A binder for this site on the cystatin-type domain of human kininogen-1 faced a mixed chemical problem. Aromatic and aliphatic side chains, which tend to be buried on binding, lay between a lysine-bearing helix and an acidic stretch, whose charges are costly to take out of water without a partner. A series of nanobody variants was ranked against this surface. All structures and binding effects described here were computed, not measured.

Target sequence: CNDKDLFKAVDAALKKYNSQNQSNNQFVLYRITEATKTVGSDTFYSFKYEIKEGDCPVQSGKTWQDCEYKDAAKAATGECTATVGKRSSTKFSVATQTCQITPAE

Starting nanobody: QWQLVESGGGLVQAGGSLRLSCTASGFSLSRSLLGWYRQTAGNEREWVAFIFGTRVTEYADSVKGRFTISRDNAKNTVYLQMNSLKPEDTAVYYCAALGLEPDEDDHWGQGTPVTVSS

Predicted structure:
């Protein structure tokens, strides 16, 4: 998939999740599993994505893109569903997002 | 004040390998969708690969299994390892840092030519 706007939408969703999450560490994108683009008067991206707990503290000044995954045995994982609206070529608004987190094993 | 500088292109025989590099200065690549595109004369630029974050990659079907995109955060550099090269891979290769934030523009390198001889 070469739709750069999908990646902008996923980035917006994950950054919002990390800004609201009370975890000590940022979560890092693992996989985008389903994605649908709806084009009408506005464009919306609906997608599912998987995340894993990363090695960057939330207070580090880094974004999820700078972080590596924690060791698999110690990393929480998550599955998220989101819908993000494209407001302009550069502006994406997260309309809905739900994440289910599985603690480390 | 930003730059993207590509290197690693050249002439190689079919079946050979090349590693392209693209180093950014004046901005961090970590906040961009990083990619490689290629262009042959008379055609539009063709997407080749993306890397999103450190490990989420996507490839065009024509290069899947032969090309690998990667990044090195310490060097602010993105790479394209091209193996099992074919004459149809001949093109000018461009790296791109595609902005993900509202205040970030897309950035393109100048291109590095790759020629694969039969």
């Amino acid at each position: 998939c070469n739709d750069k706007d999908l990646f902008k939408a996923v980035d917006a969703a994950l950054k919002k999740y990390n800004s609201q999450n009370q975890s000590n560490n940022q979560f890092v994108l693992y996989r985008i599993t389903e994605a649908t683009k709806t084009v009408g008067s506005d464009t919306f991206y609906s997608f599912k994505y998987e995340i894993k707990e990363g090695d960057c503290p939330v207070q580090s000044g880094k974004t999820w893109q700078d972080c590596e995954y924690k060791d698999a045995a110690k990393a929480a994982t998550g599955e998220c569903t989101a819908t993000v609206g494209k407001r302009s070529s550069t502006k994406f608004s997260v309309a809905t997002q739900t994440c289910q987190i599985t603690p480390a094993e | 004040q930003w730059q993207l500088v590509e290197s690693g292109g050249g002439l190689v025989q079919a079946g050979g390998s090349l590693r392209l590099s693209c180093t950014a200065s004046g901005f961090s690549l970590s906040r961009s969708l990083l990619g490689w595109y290629r262009q042959t004369a008379g055609n539009e630029r063709e997407w080749v690969a993306f890397i999103f974050g450190t490990r989420v990659t996507e490839y065009a079907d024509s290069v899947k299994g032969r090309f690998t995109i990667s990044r090195d955060n310490a060097k602010n550099t993105v790479y394209l390892q091209m193996n099992s090269l074919k004459p149809e891979d001949t093109a000018v290769y461009y790296c791109a840092a595609l902005g993900l934030e509202p205040d970030e523009d897309d950035h393109w390198g100048q291109g590095t030519p790759v020629t694969v001889s039969s």

Numbering ran sequentially along each chain, not by an antibody scheme. Every edit was made in the nanobody, and each design was compared with the parent sequence, meaning the best design up to that point.

## Design 1: Phe52Trp

Phe52 in CDR2 lay against the target's hydrophobic patch of Phe7, Val10, Leu29 and Trp64, and also touched Asp11. Enlarging it to tryptophan was computed to be unfavorable. No reliable binding pose emerged, possibly because the indole was too bulky for the space.

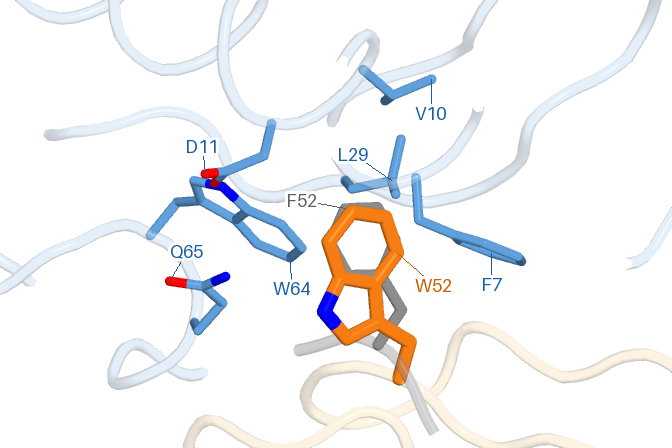
Phe52Trp near target Phe7, Leu29 and Trp64, with the old side chain gray, the new one orange and target residues blue. Here and below, any dashes link polar atoms that lie close in one sampled model; some don't hold up in repeat predictions, and the text doesn't count them.

## Design 2: Phe52Leu

Leucine next replaced the same ring on the hydrophobic patch. The edit was computed to be neutral and was not kept. Leu52 still reached target Phe7, Leu29 and Trp64, though not Val10 or Asp11, suggesting that this position did not need to be aromatic.

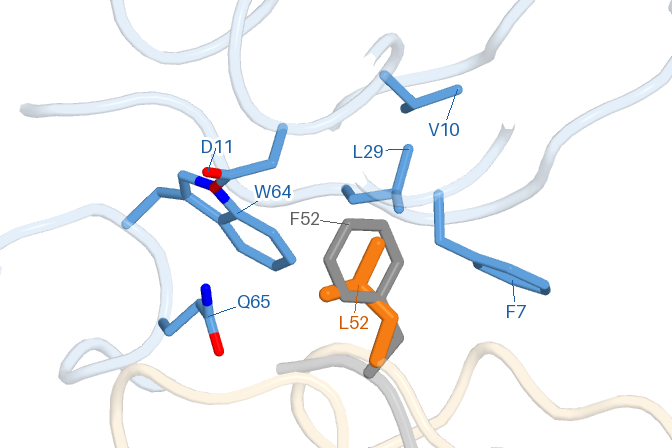
Phe52Leu with target Phe7, Val10, Asp11, Leu29 and Trp64.

## Design 3: Pro102Asp

Pro102 in CDR3 rested on target Thr90. Aspartate there was computed to be slightly favorable, and this design became the parent sequence. Asp102 kept that contact, touched target Lys91 and hydrogen-bonded to its backbone. That bond, which a proline side chain cannot make, may explain the small gain.

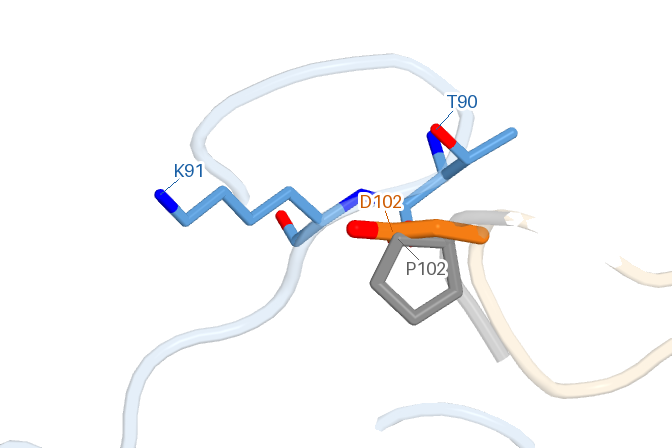
Pro102Asp beside target Thr90 and Lys91.

## Design 4: Ser30Leu

Ser30 in CDR1 formed a hydrogen bond with target Asp66. Exchanging it for leucine was computed to be neutral, so the parent sequence stood. Leu30 only grazed target Gln65 and Asp66. New hydrogen bonds from CDR3 to target Lys4 and Thr90 may have offset the loss, or the serine bond may have been worth little.

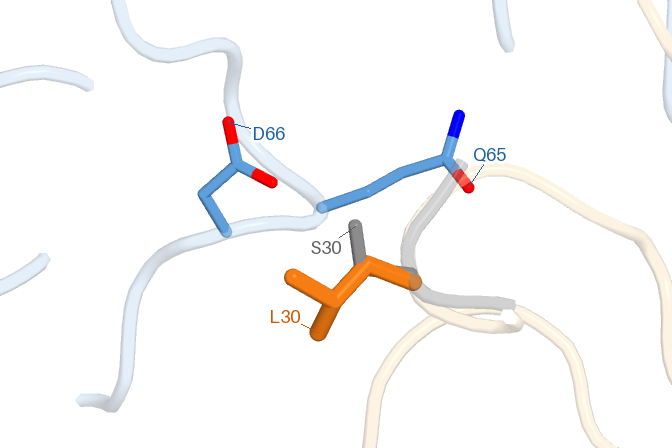
Ser30Leu beside target Gln65 and Asp66.

## Design 5: Phe52Val + Thr54Asp + Asp106Tyr

Phe52 covered the hydrophobic patch, nearby Thr54 brushed target Gln65, Cys67 and Glu68, and Asp106 in CDR3 formed a salt bridge with target Lys4. Together the edits were computed to be strongly unfavorable, and the nanobody could not be placed with confidence. Reduced packing, an acid near target Glu68 and a lost salt bridge were all plausible causes, but could not be separated.

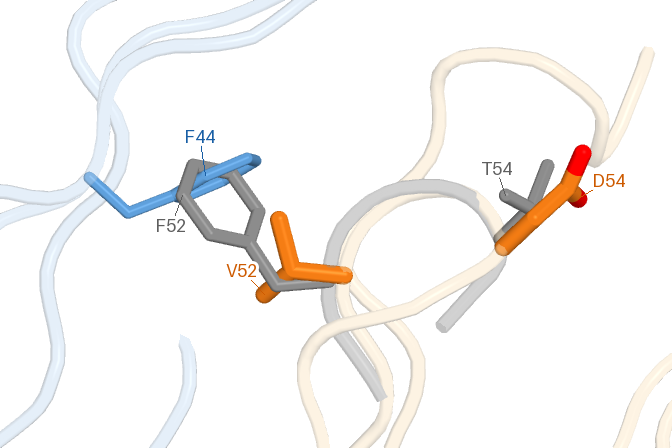
Phe52Val and Thr54Asp, with the old binder laid onto the new pose and target Phe44 drawn.

## Design 6: Ser32Tyr + Leu33Trp + Arg55Phe

In CDR1, Ser32 skimmed target Gln65, and Leu33 sat against target Lys4 and Phe7. Arg55 in CDR2 paired with target Glu68 and leaned on Tyr69. Making all three aromatic was computed to be highly unfavorable and left no dependable pose. Crowding or the missing charge could have been responsible.

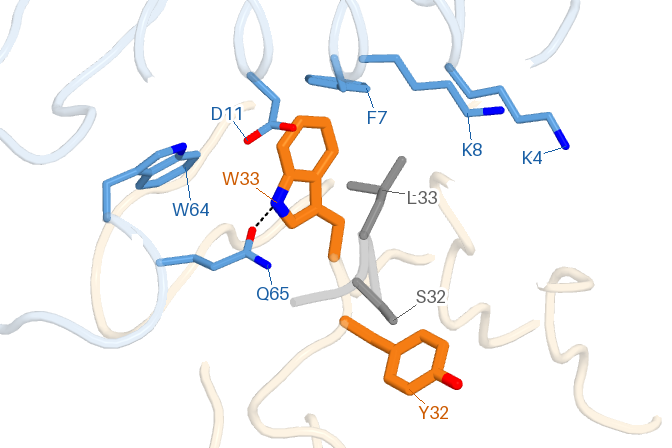
Leu33Trp and Ser32Tyr with target Lys4, Phe7, Trp64 and Gln65.

## Design 7: Asp106Gln

This edit put an uncharged amide in place of the carboxylate that paired with target Lys4. It was computed to be unfavorable. The pose became uncertain, hinting that a negative charge here helped hold CDR3 against the lysine-bearing helix.

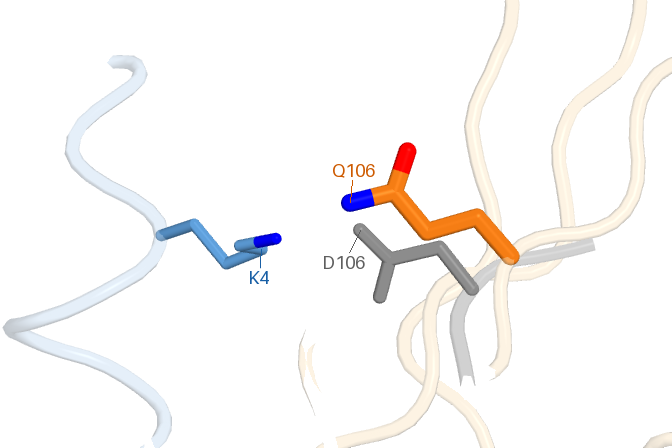
Asp106Gln beside target Lys4.

## Design 8: Asp106Glu

The same partner of target Lys4 was lengthened by one methylene. The computed effect was neutral, and aspartate stayed. Glu106 preserved the salt bridge, although those from binder Arg55 to target Glu68 and from binder Glu101 to target Lys15 dropped out. Set beside the similarly sized glutamine, this suggested that charge mattered more than length.

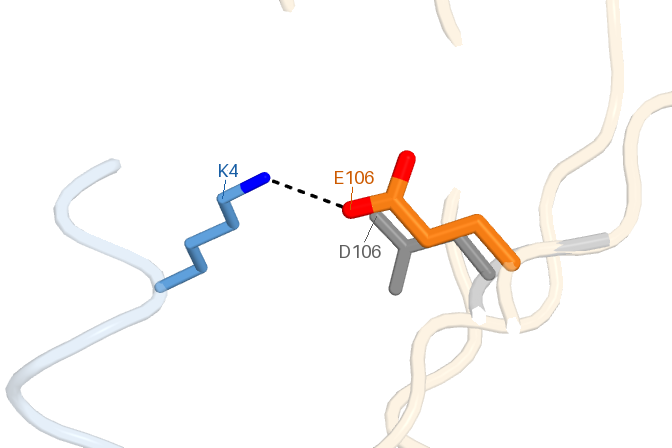
Asp106Glu beside target Lys4.

## Design 9: Arg55Phe

Arg55, which bridged to target Glu68 and contacted Tyr69, was now changed alone. Phenylalanine was computed to be unfavorable, with no trustworthy pose. A ring apparently could not stand in for the charge pair. The penalty was smaller than in design 6, implying that the CDR1 edits had added to it there.

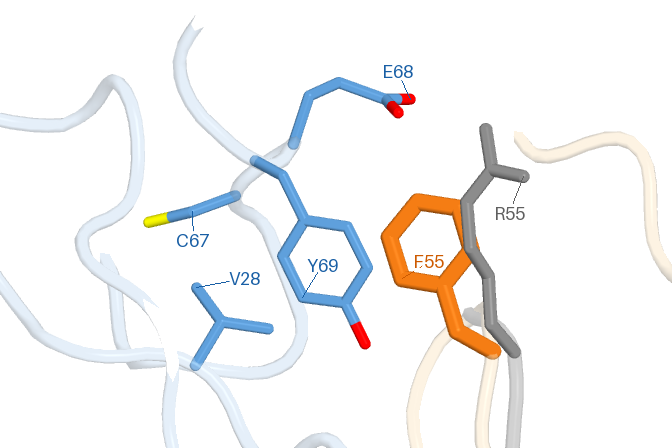
Arg55Phe with target Val28, Cys67, Glu68 and Tyr69.

## Design 10: Ser30Asn + Arg31His + Phe52Ile

Ser30 and Arg31 in CDR1 both engaged target Asp66, by a hydrogen bond and a salt bridge respectively, while Phe52 occupied the hydrophobic patch. The combination was computed to be unfavorable. Without a well-defined complex, the cost could not be assigned to the polar edits or to altered packing.

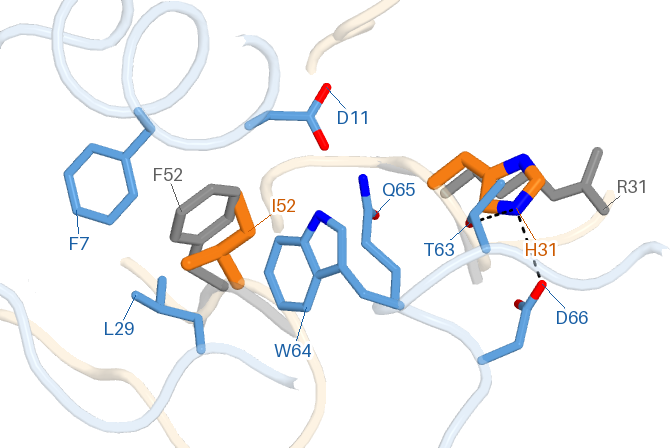
Phe52Ile and Arg31His with target Phe7, Leu29, Trp64 and Asp66.

## Design 11: Leu100Asp

Leu100 in CDR3 lay along the target helix at Phe7, Lys8 and Asp11. An aspartate in its place was computed to be unfavorable, and the pose was unresolved. Lost nonpolar contact and repulsion from target Asp11 probably outweighed any attraction to Lys8.

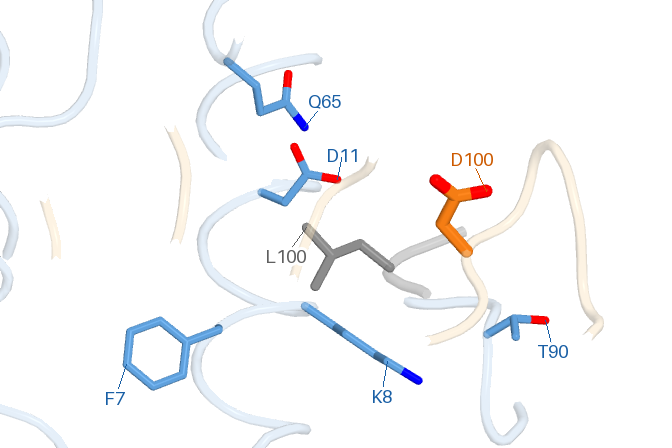
Leu100Asp with target Phe7, Lys8 and Asp11.

## Design 12: Phe52Ile

Isoleucine was tried alone in place of Phe52, which in this parent sequence touched target Phe7, Val10, Asp11, Leu29, Ile32 and Trp64. The edit was computed to be unfavorable and gave no reliable pose. Since its isomer leucine had been tolerated, shape was the likely problem: isoleucine branches at the beta carbon, close to the backbone, as does the valine of design 5.

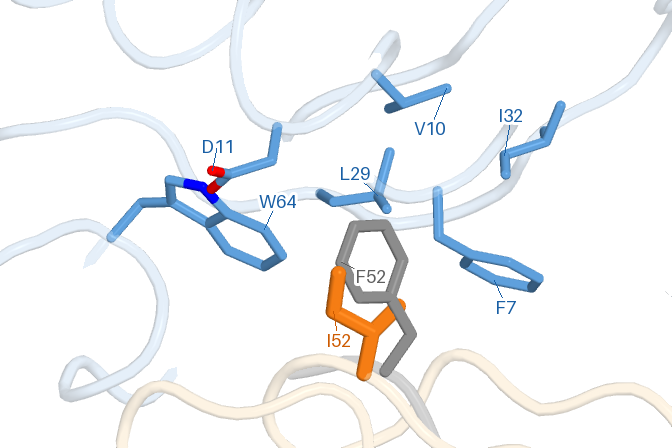
Phe52Ile with target Phe7, Val10, Leu29, Ile32 and Trp64.

## Design 13: Phe52Met + Thr54Lys + Leu98Phe

Phe52 sat on the hydrophobic patch, Thr54 scarcely reached the acidic stretch, and Leu98 in CDR3 contacted target Lys4. This set was computed to be strongly favorable, and all three edits entered the parent sequence.

Met52 lay against target Phe7 and Trp64, and Phe98 stayed on Lys4. Lys54 ran alongside target Asp66 and Cys67 and hydrogen-bonded to the Asp66 backbone. Elsewhere, binder Asp106 gained a salt bridge with target Lys8, binder Glu101 no longer sat close to the like-charged target Asp11, and binder Ser30 lost its hydrogen bond. A flexible methionine and a long cation near the acids plausibly suited the surface, but no single edit could be credited.

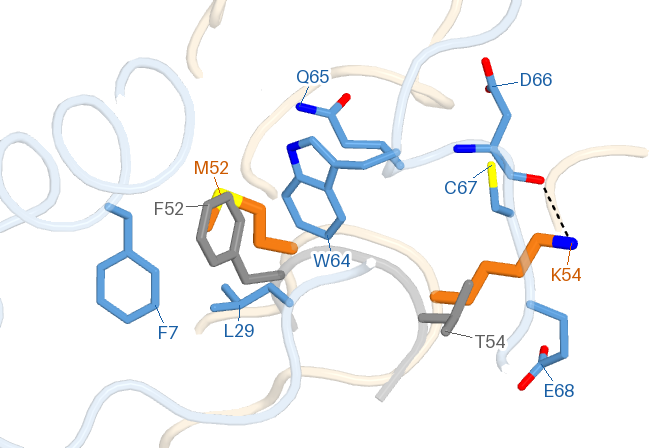
Phe52Met and Thr54Lys with target Phe7, Trp64, Asp66, Cys67 and Glu68.

## Design 14: Ser32Arg

Ser32 in CDR1 had no persistent target contact in the new parent sequence. Arginine was computed to be slightly favorable and was carried forward. It found no steady partner either. A backbone-to-backbone hydrogen bond appeared between binder Asp103 and target Thr90, but contacts at the edited position did not explain the gain.

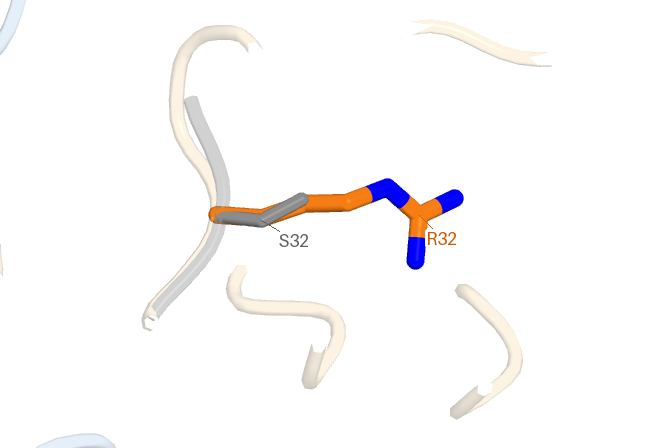
Ser32Arg, with no target residue close enough to be drawn.

## Design 15: Arg31Asn

Arg31 lay against target Asp66 and formed a salt bridge with it. Shortening it to asparagine was computed to be neutral, leaving the parent sequence unchanged. Asn31 hydrogen-bonded to target Lys15 instead, and the CDR3 backbone gained bonds to target Lys8 and Thr90, which may have compensated.

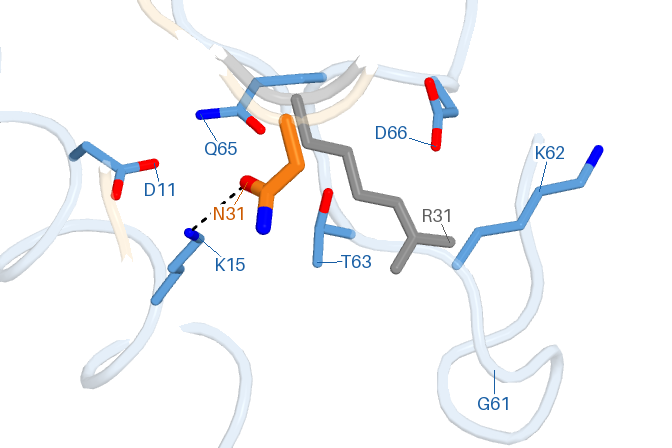
Arg31Asn with target Asp11, Lys15, Thr63 and Asp66.

## Design 16: Glu101Asp

Glu101 in CDR3 paired with target Lys15. The shorter acid was computed to make no appreciable difference and was not adopted. Asp101 maintained the salt bridge while lying near target Asp11, a like-charge approach that seemed to cost little.

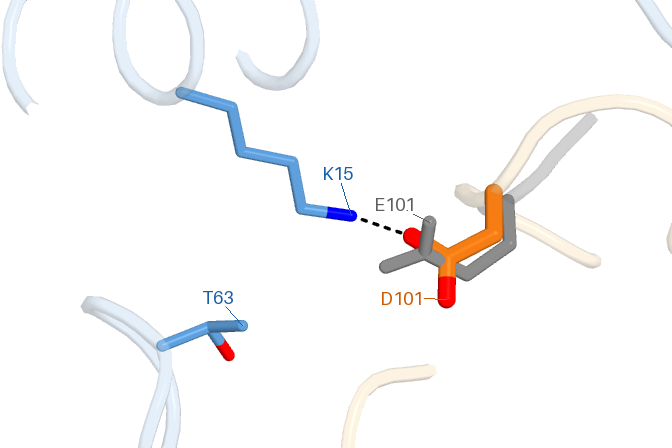
Glu101Asp with target Lys15 and Thr63.

## Design 17: Gly53Thr

Gly53 in CDR2 made only glancing contact with target Trp64 and Gln65. Threonine here was computed to be strongly unfavorable. Thr53 pressed on Trp64, but neighbouring binder Lys54 lost both its packing and its hydrogen bond with target Asp66. The loop probably relied on glycine's small size or backbone freedom to lie close to the target.

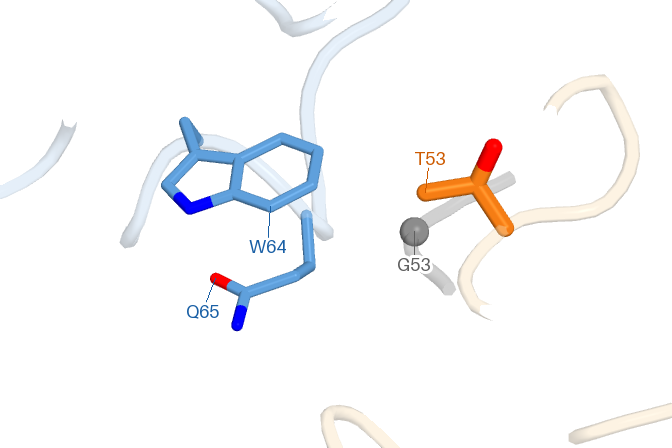
Gly53Thr beside target Trp64 and Gln65.

## Design 18: Arg32Tyr

Arg32 had no lasting partner on the target. Its replacement by tyrosine was computed to be slightly unfavorable. Tyr32 also lacked steady contact, and the backbone bond between binder Asp103 and target Thr90 disappeared. This mirrored design 14 and pointed tentatively to an indirect influence on CDR3.

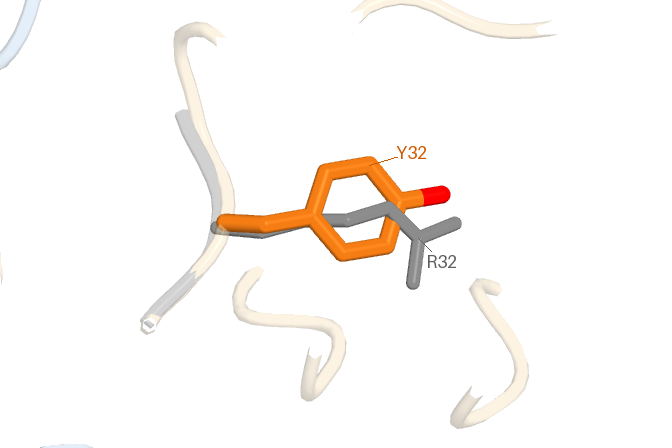
Arg32Tyr, with no target residue near enough to be shown.

## Design 19: Ser30Arg + Arg31Asn + Lys54Leu

Ser30 had no stable contact by this stage, and Arg31 paired with target Asp66. Lys54 bonded to the Asp66 backbone and lay along target Asp66, Cys67 and Glu68. The combined edits were computed to be neutral and were not retained.

Arg30 took over the Asp66 salt bridge, and Asn31 hydrogen-bonded to target Lys15. Leu54 still touched Asp66 and Glu68, without the hydrogen bond. Lysine at position 54 thus appeared replaceable in this setting, perhaps because packing sufficed or the new CDR1 contacts made up the difference.

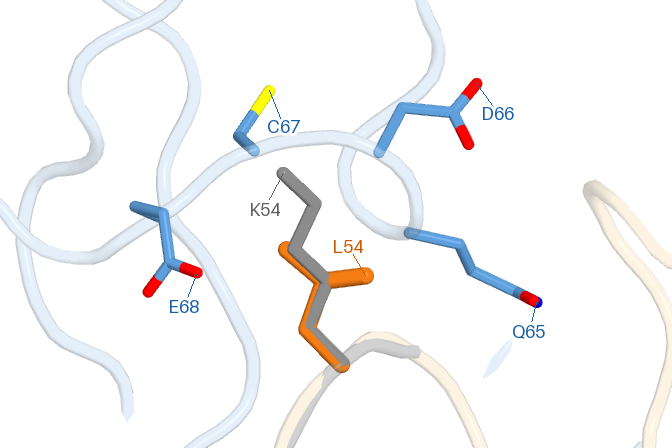
Lys54Leu with target Gln65, Asp66, Cys67 and Glu68.

## The highest-ranked design

Design 14 was the best overall, carrying Ser32Arg + Phe52Met + Thr54Lys + Leu98Phe + Pro102Asp. It was computed to be far more favorable than the starting nanobody, and its interface was predicted with confidence.

Final sequence: QWQLVESGGGLVQAGGSLRLSCTASGFSLSRRLLGWYRQTAGNEREWVAFIMGKRVTEYADSVKGRFTISRDNAKNTVYLQMNSLKPEDTAVYYCAAFGLEDDEDDHWGQGTPVTVSS

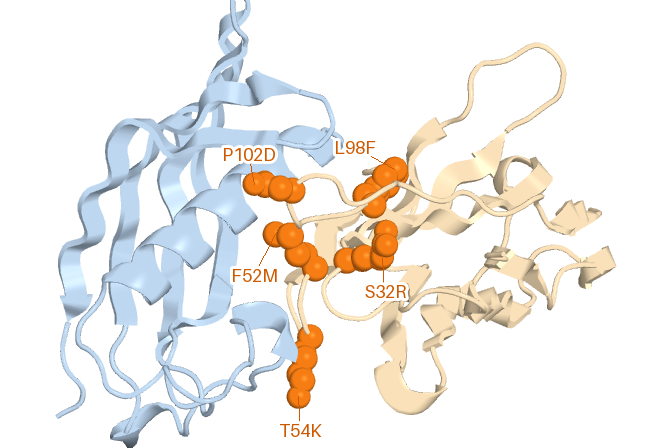
The whole final complex, with the target pale blue, the binder pale orange and side chains that differ from the start as orange spheres.

## What the predictions favored

At the center, the predictions favored nonpolar cover for target Phe7 and Trp64, supplied by binder Leu33, Phe50 and Met52, with binder Val56 on target Leu29 and framework Trp47 at the start of the target chain. Position 52 accepted phenylalanine or leucine, and methionine alongside Lys54 and Phe98. Binder Phe98 and Leu100 provided nonpolar contact along the helix.

Around that center, they favored complementary charge. Facing the target's acids were binder Arg55 for Glu68, a long side chain at position 54, and a replaceable Arg31 for Asp66. Facing its lysines were acids of either length at binder positions 101 and 106, finally paired with Lys15 and Lys8. Binder Asp102 and Arg32 added small predicted gains, the latter without steady target contact.

The edits to avoid, by these predictions, were tryptophan or a beta-branched residue at binder position 52, threonine in place of Gly53, an acid at position 100, and removal of the charge at position 55 or 106.